# Side-chain swaps in an antibody Fv against a DUF2188 protein

The target is a DUF2188 domain-containing protein from Thermomonosporaceae.

Target sequence: MALEITKTTMTATLNDKVIATGTRTPTGWHVTTWPTPLDRNAAITALSLAERIITHGEDDPCVIEWRRELAHG

Starting Fv, numbered sequentially along each chain: VH: EVQLVQSGAEVKKPGSSVKVSCKASGGFFLIYAMSWVRQAPGQGLEWMGGIFPIAGLANYAQKFQGRVTITADESTSTAYMELSSLRSEDTAVYYCAREGAKDNWFDSWGQGTLVTVSS VL: NFMLTQPHSVSESPGKTVTISCTRSSGSISSYNAYWYQQRPGSAPTTVIYRGNQRPSGVPDRFSGSIDSSSNSASLTISGLKTEDEADYYCQSYGIYEYFIVFGGGTKLTVL

Computed backbone of the complex, before any changes:
Amino acid sequence: MALEITKTTMTATLNDKVIATGTRTPTGWHVTTWPTPLDRNAAITALSLAERIITHGEDDPCVIEWRRELAHG
Amino acid sequence: EVQLVQSGAEVKKPGSSVKVSCKASGGFFLIYAMSWVRQAPGQGLEWMGGIFPIAGLANYAQKFQGRVTITADESTSTAYMELSSLRSEDTAVYYCAREGAKDNWFDSWGQGTLVTVSS
Amino acid sequence: NFMLTQPHSVSESPGKTVTISCTRSSGSISSYNAYWYQQRPGSAPTTVIYRGNQRPSGVPDRFSGSIDSSSNSASLTISGLKTEDEADYYCQSYGIYEYFIVFGGGTKLTVL
């Protein structure tokens, strides 16, 4: 997986295919895999989890824990 | 709660390398960014670099580019920092620190590892 | 890249209020936020403020943070100073393009 990050964009690519993106706005990072704005670290992790879901499935412990962390608050 | 436990103090000669470990226990490892921060005696905090273990994405401060390598091992929940071509000014306490998955702040710090570089 | 500038030292009496400044040389501090760490001698740092003005659980509410966009600076304010607040304080912020972290030079707080 390749993860490219610029001042205003993030792009996750798997096997030459874009699987998720993020865009920076005044309210935070808007990523294609999460419905609300995220802090920068959460956005990077969300994009990395897009690959993890493809390779390990939605019941992967890291995916579950990350979603639990975000749901808390 | 996560605990970050670092490897023990080391004494090194100039020109050699050191590899310091940071094991996360009592919590998840992969989804949290891990940074390495050093502090020379009587000096301030200096960020060396960090890694997003889930992405395998490491970033380094320009000052250390080419001398530092930061890696992560998912199977042991351990991050590593290796600093090469050691000099006396590399004598410092080396900390690992974890950032929260949601919030961008260091929510856990290792106890520190003293690396002394002397002849 | 950018620098974070802090005063080298500040001092104030118990019960009073002190403010420690942190000025970012380039890039908007309000966009990249500011974080504050306390370090007592011989100890690892601990976080007292994150995202400009947020306190981790367990940090007393006499610790507060603010951001001033016009001067591109952050401030850590400690009211009701106690002798236990005597420590080194570091600000920190993130880089513009990549995961990249800069610390300020640190401020030694002396409580008389």

Every structure and binding outcome here is predicted, and none is measured.

## Design 1: light-chain E98D

Judged against the starting Fv, our reference, the predicted effect of light-chain E98D is neutral. Glutamate only grazes target R40, while the shorter aspartate rests against it and forms a salt bridge with target R24. The charge pairing brings no clear gain, so the reference stays.

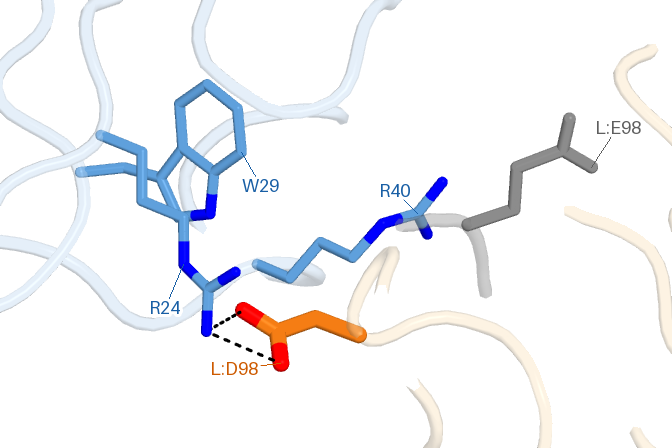
Light-chain E98D near target R24, W29 and R40, with the old binder overlaid on the new pose (old side chain gray, new orange, target blue). Dashes in these pictures mark polar contacts in a single prediction; the description keeps to bonds found in a majority of the models.

## Design 2: heavy-chain N104Q

Relative to the reference, heavy-chain N104Q greatly strengthens the modelled association. Asparagine sits against target N41, whereas the longer glutamine only brushes it. Elsewhere, heavy-chain F28 picks up target C62. These small changes don't explain so large a gain, but this becomes the reference.

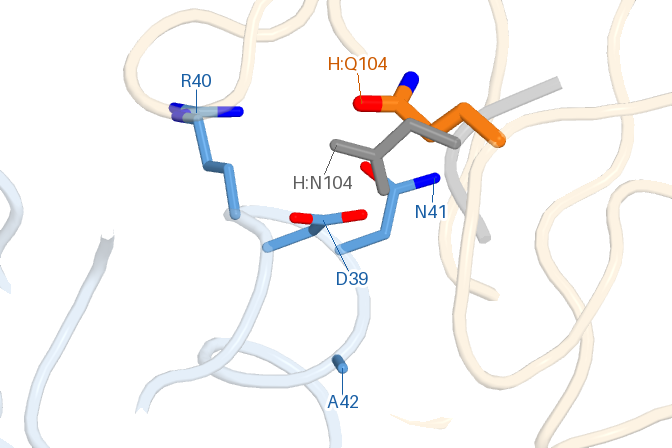
Heavy-chain N104Q beside target D39, R40, N41 and A42.

## Design 3: heavy-chain I54T

The expected effect of heavy-chain I54T is much weaker binding. This CDR-H2 isoleucine lies against helical target residues S48 and L49. Threonine leaves them for target W66, and other contacts shift, with heavy-chain L30 losing target C62. A smaller, more polar side chain probably covers this patch poorly, so isoleucine stays.

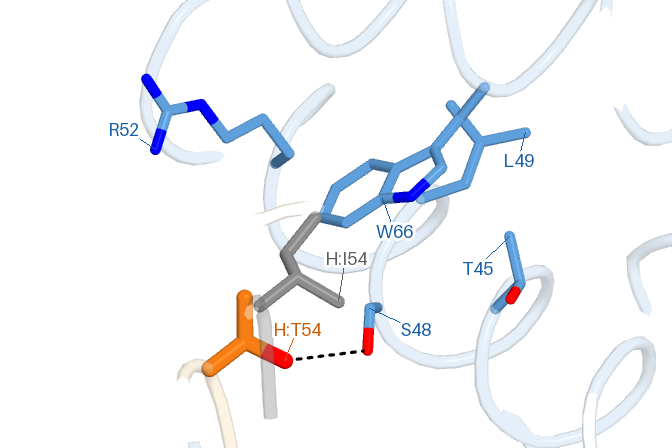
Heavy-chain I54T with target T45, S48, L49, R52 and W66.

## Design 4: light-chain Y97K

The computed effect of light-chain Y97K is a reduction in binding. In this comparison, the CDR-L3 tyrosine lightly touches target R24 and R40, and lysine retains only the brush with R24. A positive charge near arginines may be unwelcome, though such faint contacts settle little. The swap is dropped.

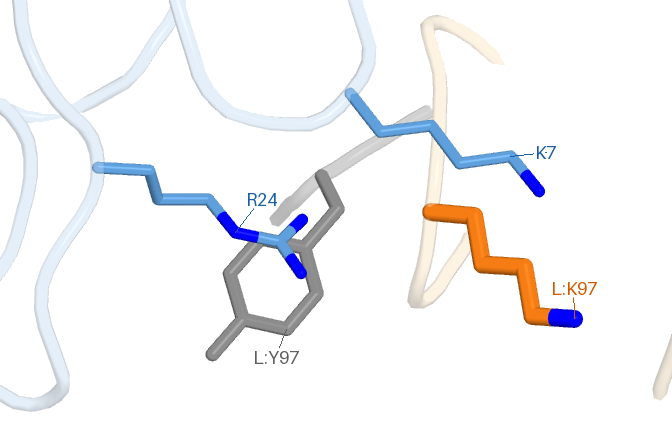
Light-chain Y97K near target K7 and R24, with the old binder overlaid on the new pose.

## Design 5: heavy-chain Q104P

Compared with the reference, heavy-chain Q104P strengthens the predicted association. Where glutamine skims target N41, proline nestles against both R40 and N41, and light-chain Y99 gains contact with target I5. Proline's ring restricts the backbone, which may hold CDR-H3 in a shape that suits the start of this helix. This is the new reference.

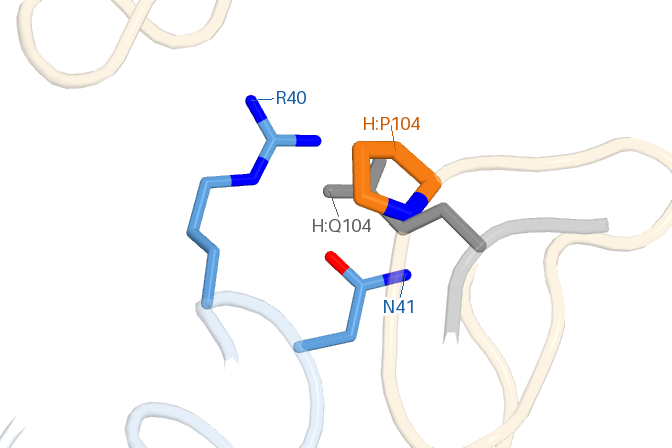
Heavy-chain Q104P beside target R40 and N41.

## Design 6: heavy-chain P104T

With heavy-chain P104T, binding is expected to get weaker. Threonine hydrogen-bonds to target N41 but gives up proline's packing, and heavy-chain K102 loses its backbone hydrogen bonds with target N41 and A42. That fits the idea that this position helps shape the loop. Proline stays.

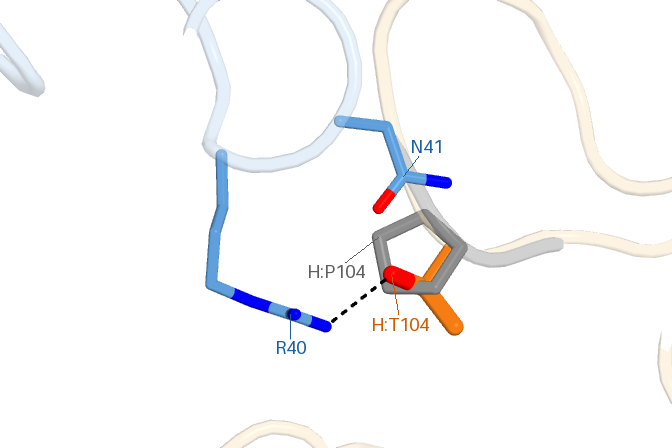
Heavy-chain P104T beside target R40 and N41.

## Design 7: heavy-chain F28Y, light-chain G95K and Y97N

The joint effect of heavy-chain F28Y with light-chain G95K and Y97N is a large reduction in predicted binding. Heavy-chain Y28 keeps target C62 but loses P61 and E65. Light-chain K95 finds no lasting partner where glycine grazed target R40. Light-chain N97 trades ring contact with target K7 for hydrogen bonds to T25, G28 and W29.

Heavy-chain L30, I31 and I54 also lose packing, which may outweigh the new bonds. No single swap can be blamed, and none is kept.

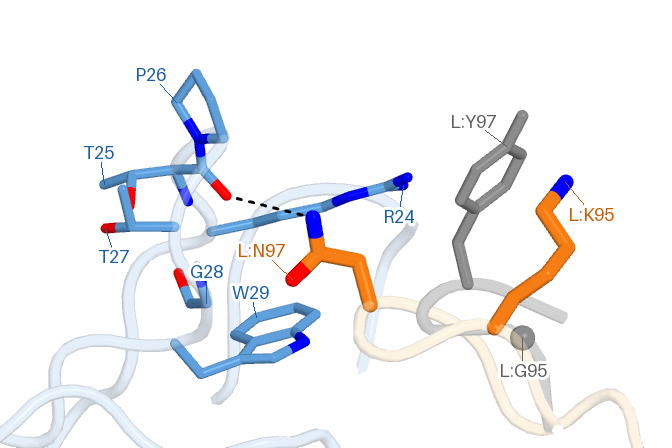
Light-chain Y97N and G95K with target R24 through W29, the old binder overlaid on the new pose.

## Design 8: heavy-chain I31R and L57H, light-chain Y99N

Relative to the reference, heavy-chain I31R and L57H plus light-chain Y99N greatly weaken the modelled association. Beforehand, heavy-chain I31 sits among target T45, C62, E65 and W66, heavy-chain L57 skims target L3 and I5, and light-chain Y99 lies against target I5, R40 and I44.

The variant cannot be placed reliably on the target, so its contacts are unknown. Losing hydrophobic surface is a plausible cause, but the swaps can't be separated. All are dropped.

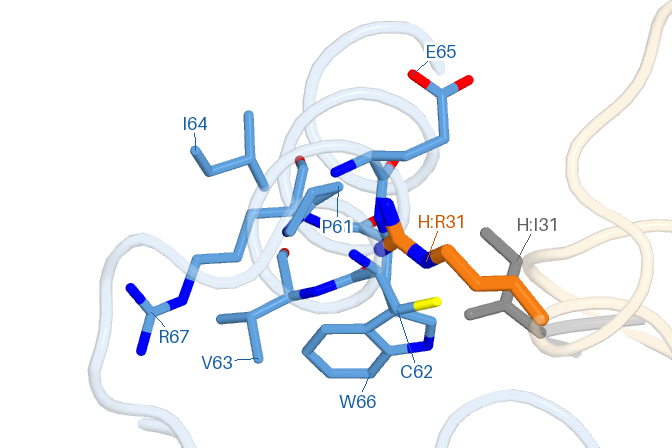
Heavy-chain I31R near target P61 through R67, with the variant overlaid on the earlier design's pose.

## Design 9: heavy-chain F52I and G56N, light-chain G95D

The expected effect of heavy-chain F52I and G56N with light-chain G95D is stronger binding. Heavy-chain I52 touches target N41 and I44, as phenylalanine did. Neither heavy-chain N56 nor light-chain D95 contacts the target consistently.

Around them, heavy-chain I54 gains target T45, heavy-chain L57 gains target I44, and light-chain Y94 hydrogen-bonds to target D39, while hydrogen bonds to target N41 and E69 disappear. The loops may be settling more snugly, though no swap can take sole credit. All three enter the reference.

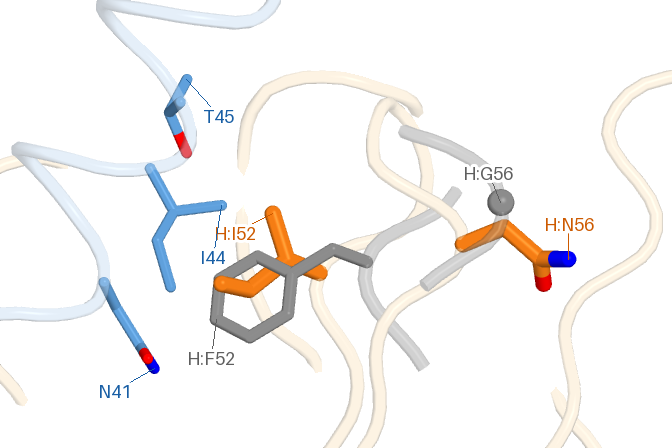
Heavy-chain F52I and G56N with target N41, I44 and T45.

## Design 10: heavy-chain N59Y

Judged against the reference, heavy-chain N59Y has a neutral effect on computed binding. Asparagine hardly reaches target R40, while tyrosine leans on target N41 and hydrogen-bonds to it. Heavy-chain I31 meanwhile loses target T45, perhaps cancelling the benefit. The reference is unchanged.

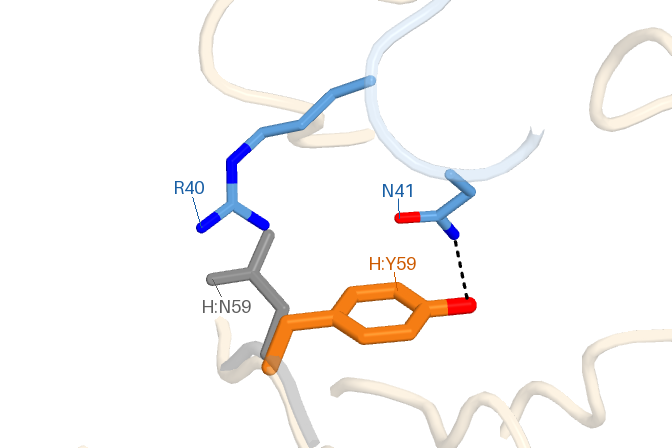
Heavy-chain N59Y near target R40 and N41.

## Design 11: light-chain Y99F

Light-chain Y99F leaves the predicted association about the same. Either ring rests against target D39, R40 and N41, suggesting that the tyrosine hydroxyl adds little here. The reference keeps tyrosine.

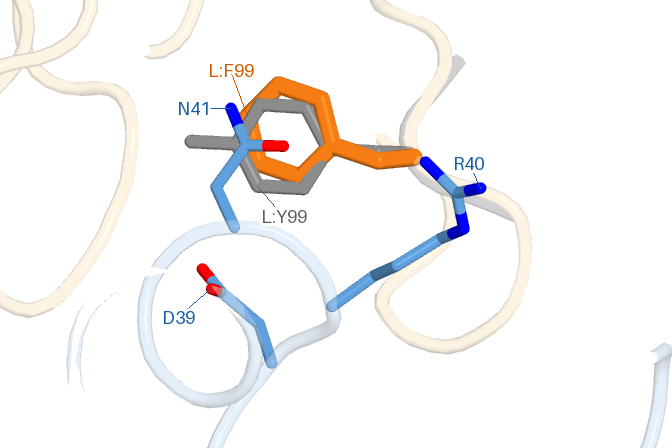
Light-chain Y99F beside target D39, R40 and N41.

## Design 12: heavy-chain I52R

With heavy-chain I52R, binding is expected to get much weaker. Arginine keeps isoleucine's contacts with target N41 and I44, adding hydrogen bonds to T45 and the N41 backbone. However, heavy-chain I31 loses target T45, and heavy-chain K102 loses its bond to the target L70 backbone. Fitting a long, charged side chain where phenylalanine or isoleucine sat probably costs more than the bonds repay. Isoleucine stays.

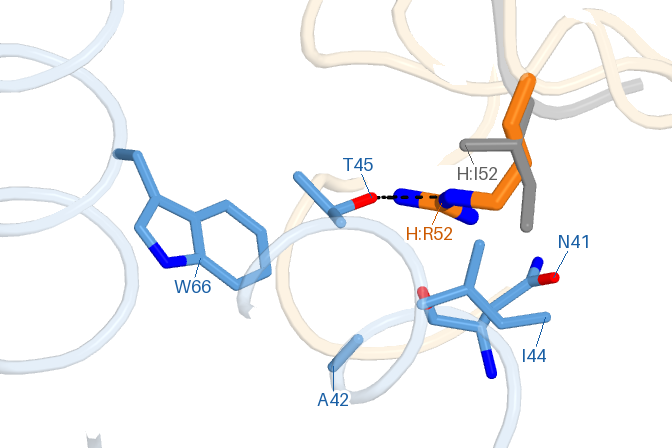
Heavy-chain I52R with target N41, A42, I44, T45 and W66.

## Design 13: light-chain Y94W

The modelled effect of light-chain Y94W is a large reduction in binding. Tyrosine both touches and hydrogen-bonds to target D39, while tryptophan only touches it. Light-chain Y97 also loses its bond to the target G28 backbone. The hydroxyl probably suits the carboxylate, and the bulkier indole may disturb CDR-L3. The swap is dropped.

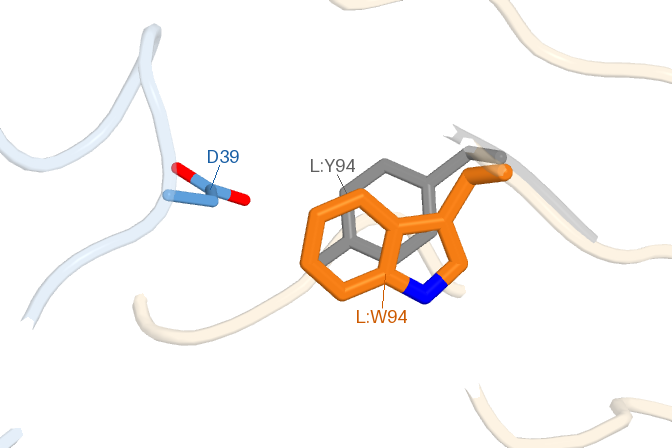
Light-chain Y94W beside target D39.

## Design 14: heavy-chain I54N

Relative to the reference, heavy-chain I54N weakens the predicted association. Isoleucine covers target T45, S48 and L49. Asparagine hydrogen-bonds to T45 and S48, but leaves L49 and meets W66, while heavy-chain L30 loses target C62. Threonine makes a similar shift, so nonpolar contact seems worth more here than hydrogen bonds. Isoleucine stays.

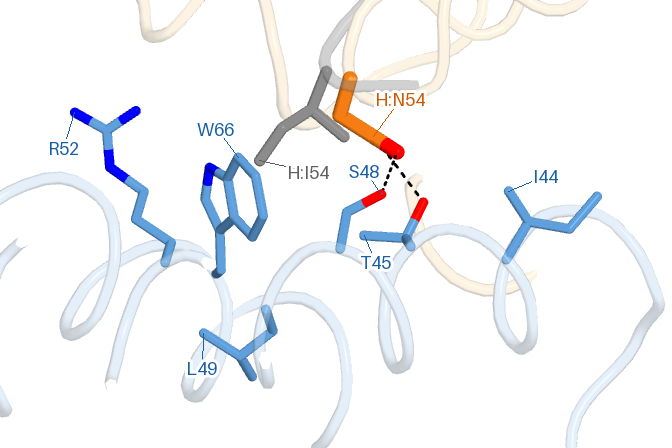
Heavy-chain I54N with target I44, T45, S48, L49, R52 and W66.

## Design 15: heavy-chain I31V

With heavy-chain I31V, binding is expected to be neither clearly stronger nor weaker. Valine keeps target T45, C62 and W66 but loses E65, against which heavy-chain Y32 now rests. A slightly smaller branched side chain apparently does the same job. The reference keeps isoleucine.

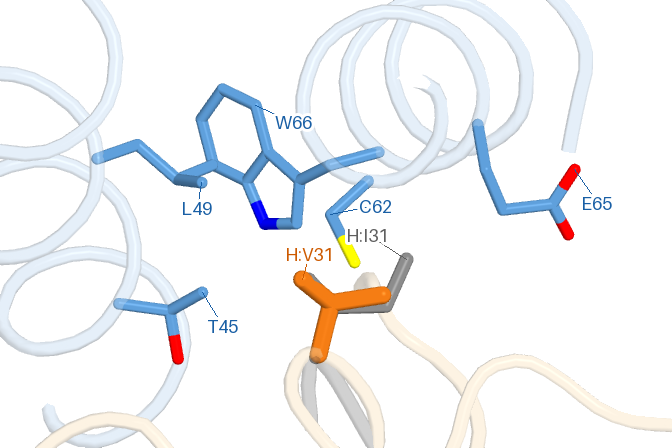
Heavy-chain I31V with target T45, L49, C62, E65 and W66.

## Design 16: heavy-chain I31A, A55Y and D103R

The combined effect of heavy-chain I31A, A55Y and D103R is a large reduction in computed binding. Heavy-chain A31 keeps target E65 and W66 but loses T45 and C62. Heavy-chain Y55 replaces faint contacts with a spread across target M1, L3, I44 and S48, hydrogen-bonding to S48 and E51. Heavy-chain R103 bonds to target T45 and the N41 backbone, where aspartate only grazed D39.

Meanwhile, heavy-chain I54 slips off target T45 and S48, and heavy-chain F28 leaves target C62. Disrupted packing may outweigh the additions, but the swaps aren't tested separately. None is kept.

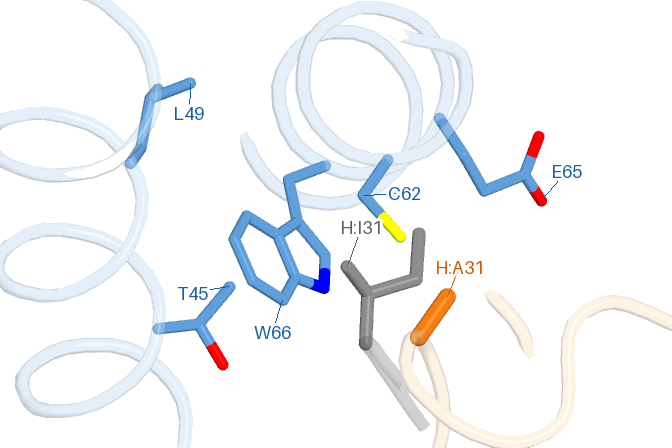
Heavy-chain I31A with target T45, L49, C62, E65 and W66.

## The resulting Fv

Design 9 is the best overall, with predicted binding far better than the start. It differs from the start by heavy-chain F52I, G56N and N104P, and light-chain G95D.

Final sequence: VH: EVQLVQSGAEVKKPGSSVKVSCKASGGFFLIYAMSWVRQAPGQGLEWMGGIIPIANLANYAQKFQGRVTITADESTSTAYMELSSLRSEDTAVYYCAREGAKDPWFDSWGQGTLVTVSS VL: NFMLTQPHSVSESPGKTVTISCTRSSGSISSYNAYWYQQRPGSAPTTVIYRGNQRPSGVPDRFSGSIDSSSNSASLTISGLKTEDEADYYCQSYDIYEYFIVFGGGTKLTVL

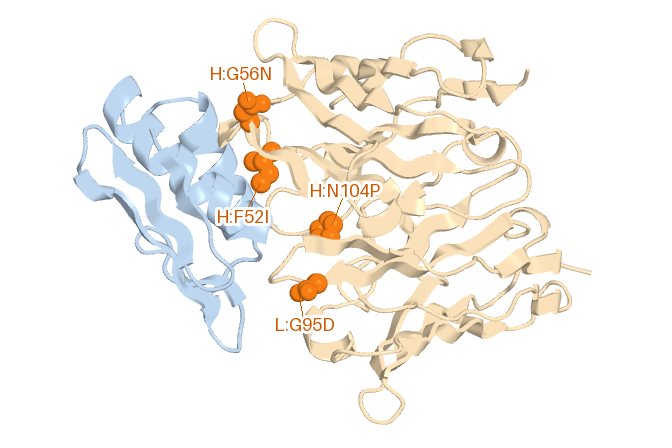
The whole final complex, with the target pale blue, the binder pale orange and side chains that differ from the start as orange spheres.

## What this target wants from a binder

The predictions favor nonpolar heavy-chain side chains against the target's helices. Heavy-chain F28, L30 and I31 gather around target C62, with valine also acceptable at 31. Heavy-chain I52, I54 and L57 cover the face running from target N41 to L49. In CDR-H3, proline is the best residue tried at 104, and K102 holds target L70 and G73.

On the light chain, the favored arrangement has Y94 hydrogen-bonding to target D39 and an aromatic ring, tyrosine or phenylalanine, at 99. Light-chain Y97 lies along target R24 to W29, and either acid at light-chain 98 can pair with target R24.

The predictions argue against polar residues at heavy-chain 54, arginine at heavy-chain 52, tryptophan at light-chain 94 and lysine at light-chain 97. Be wary of adding hydrogen bonds at the expense of existing packing, since designs that make that trade repeatedly fare worse in the models.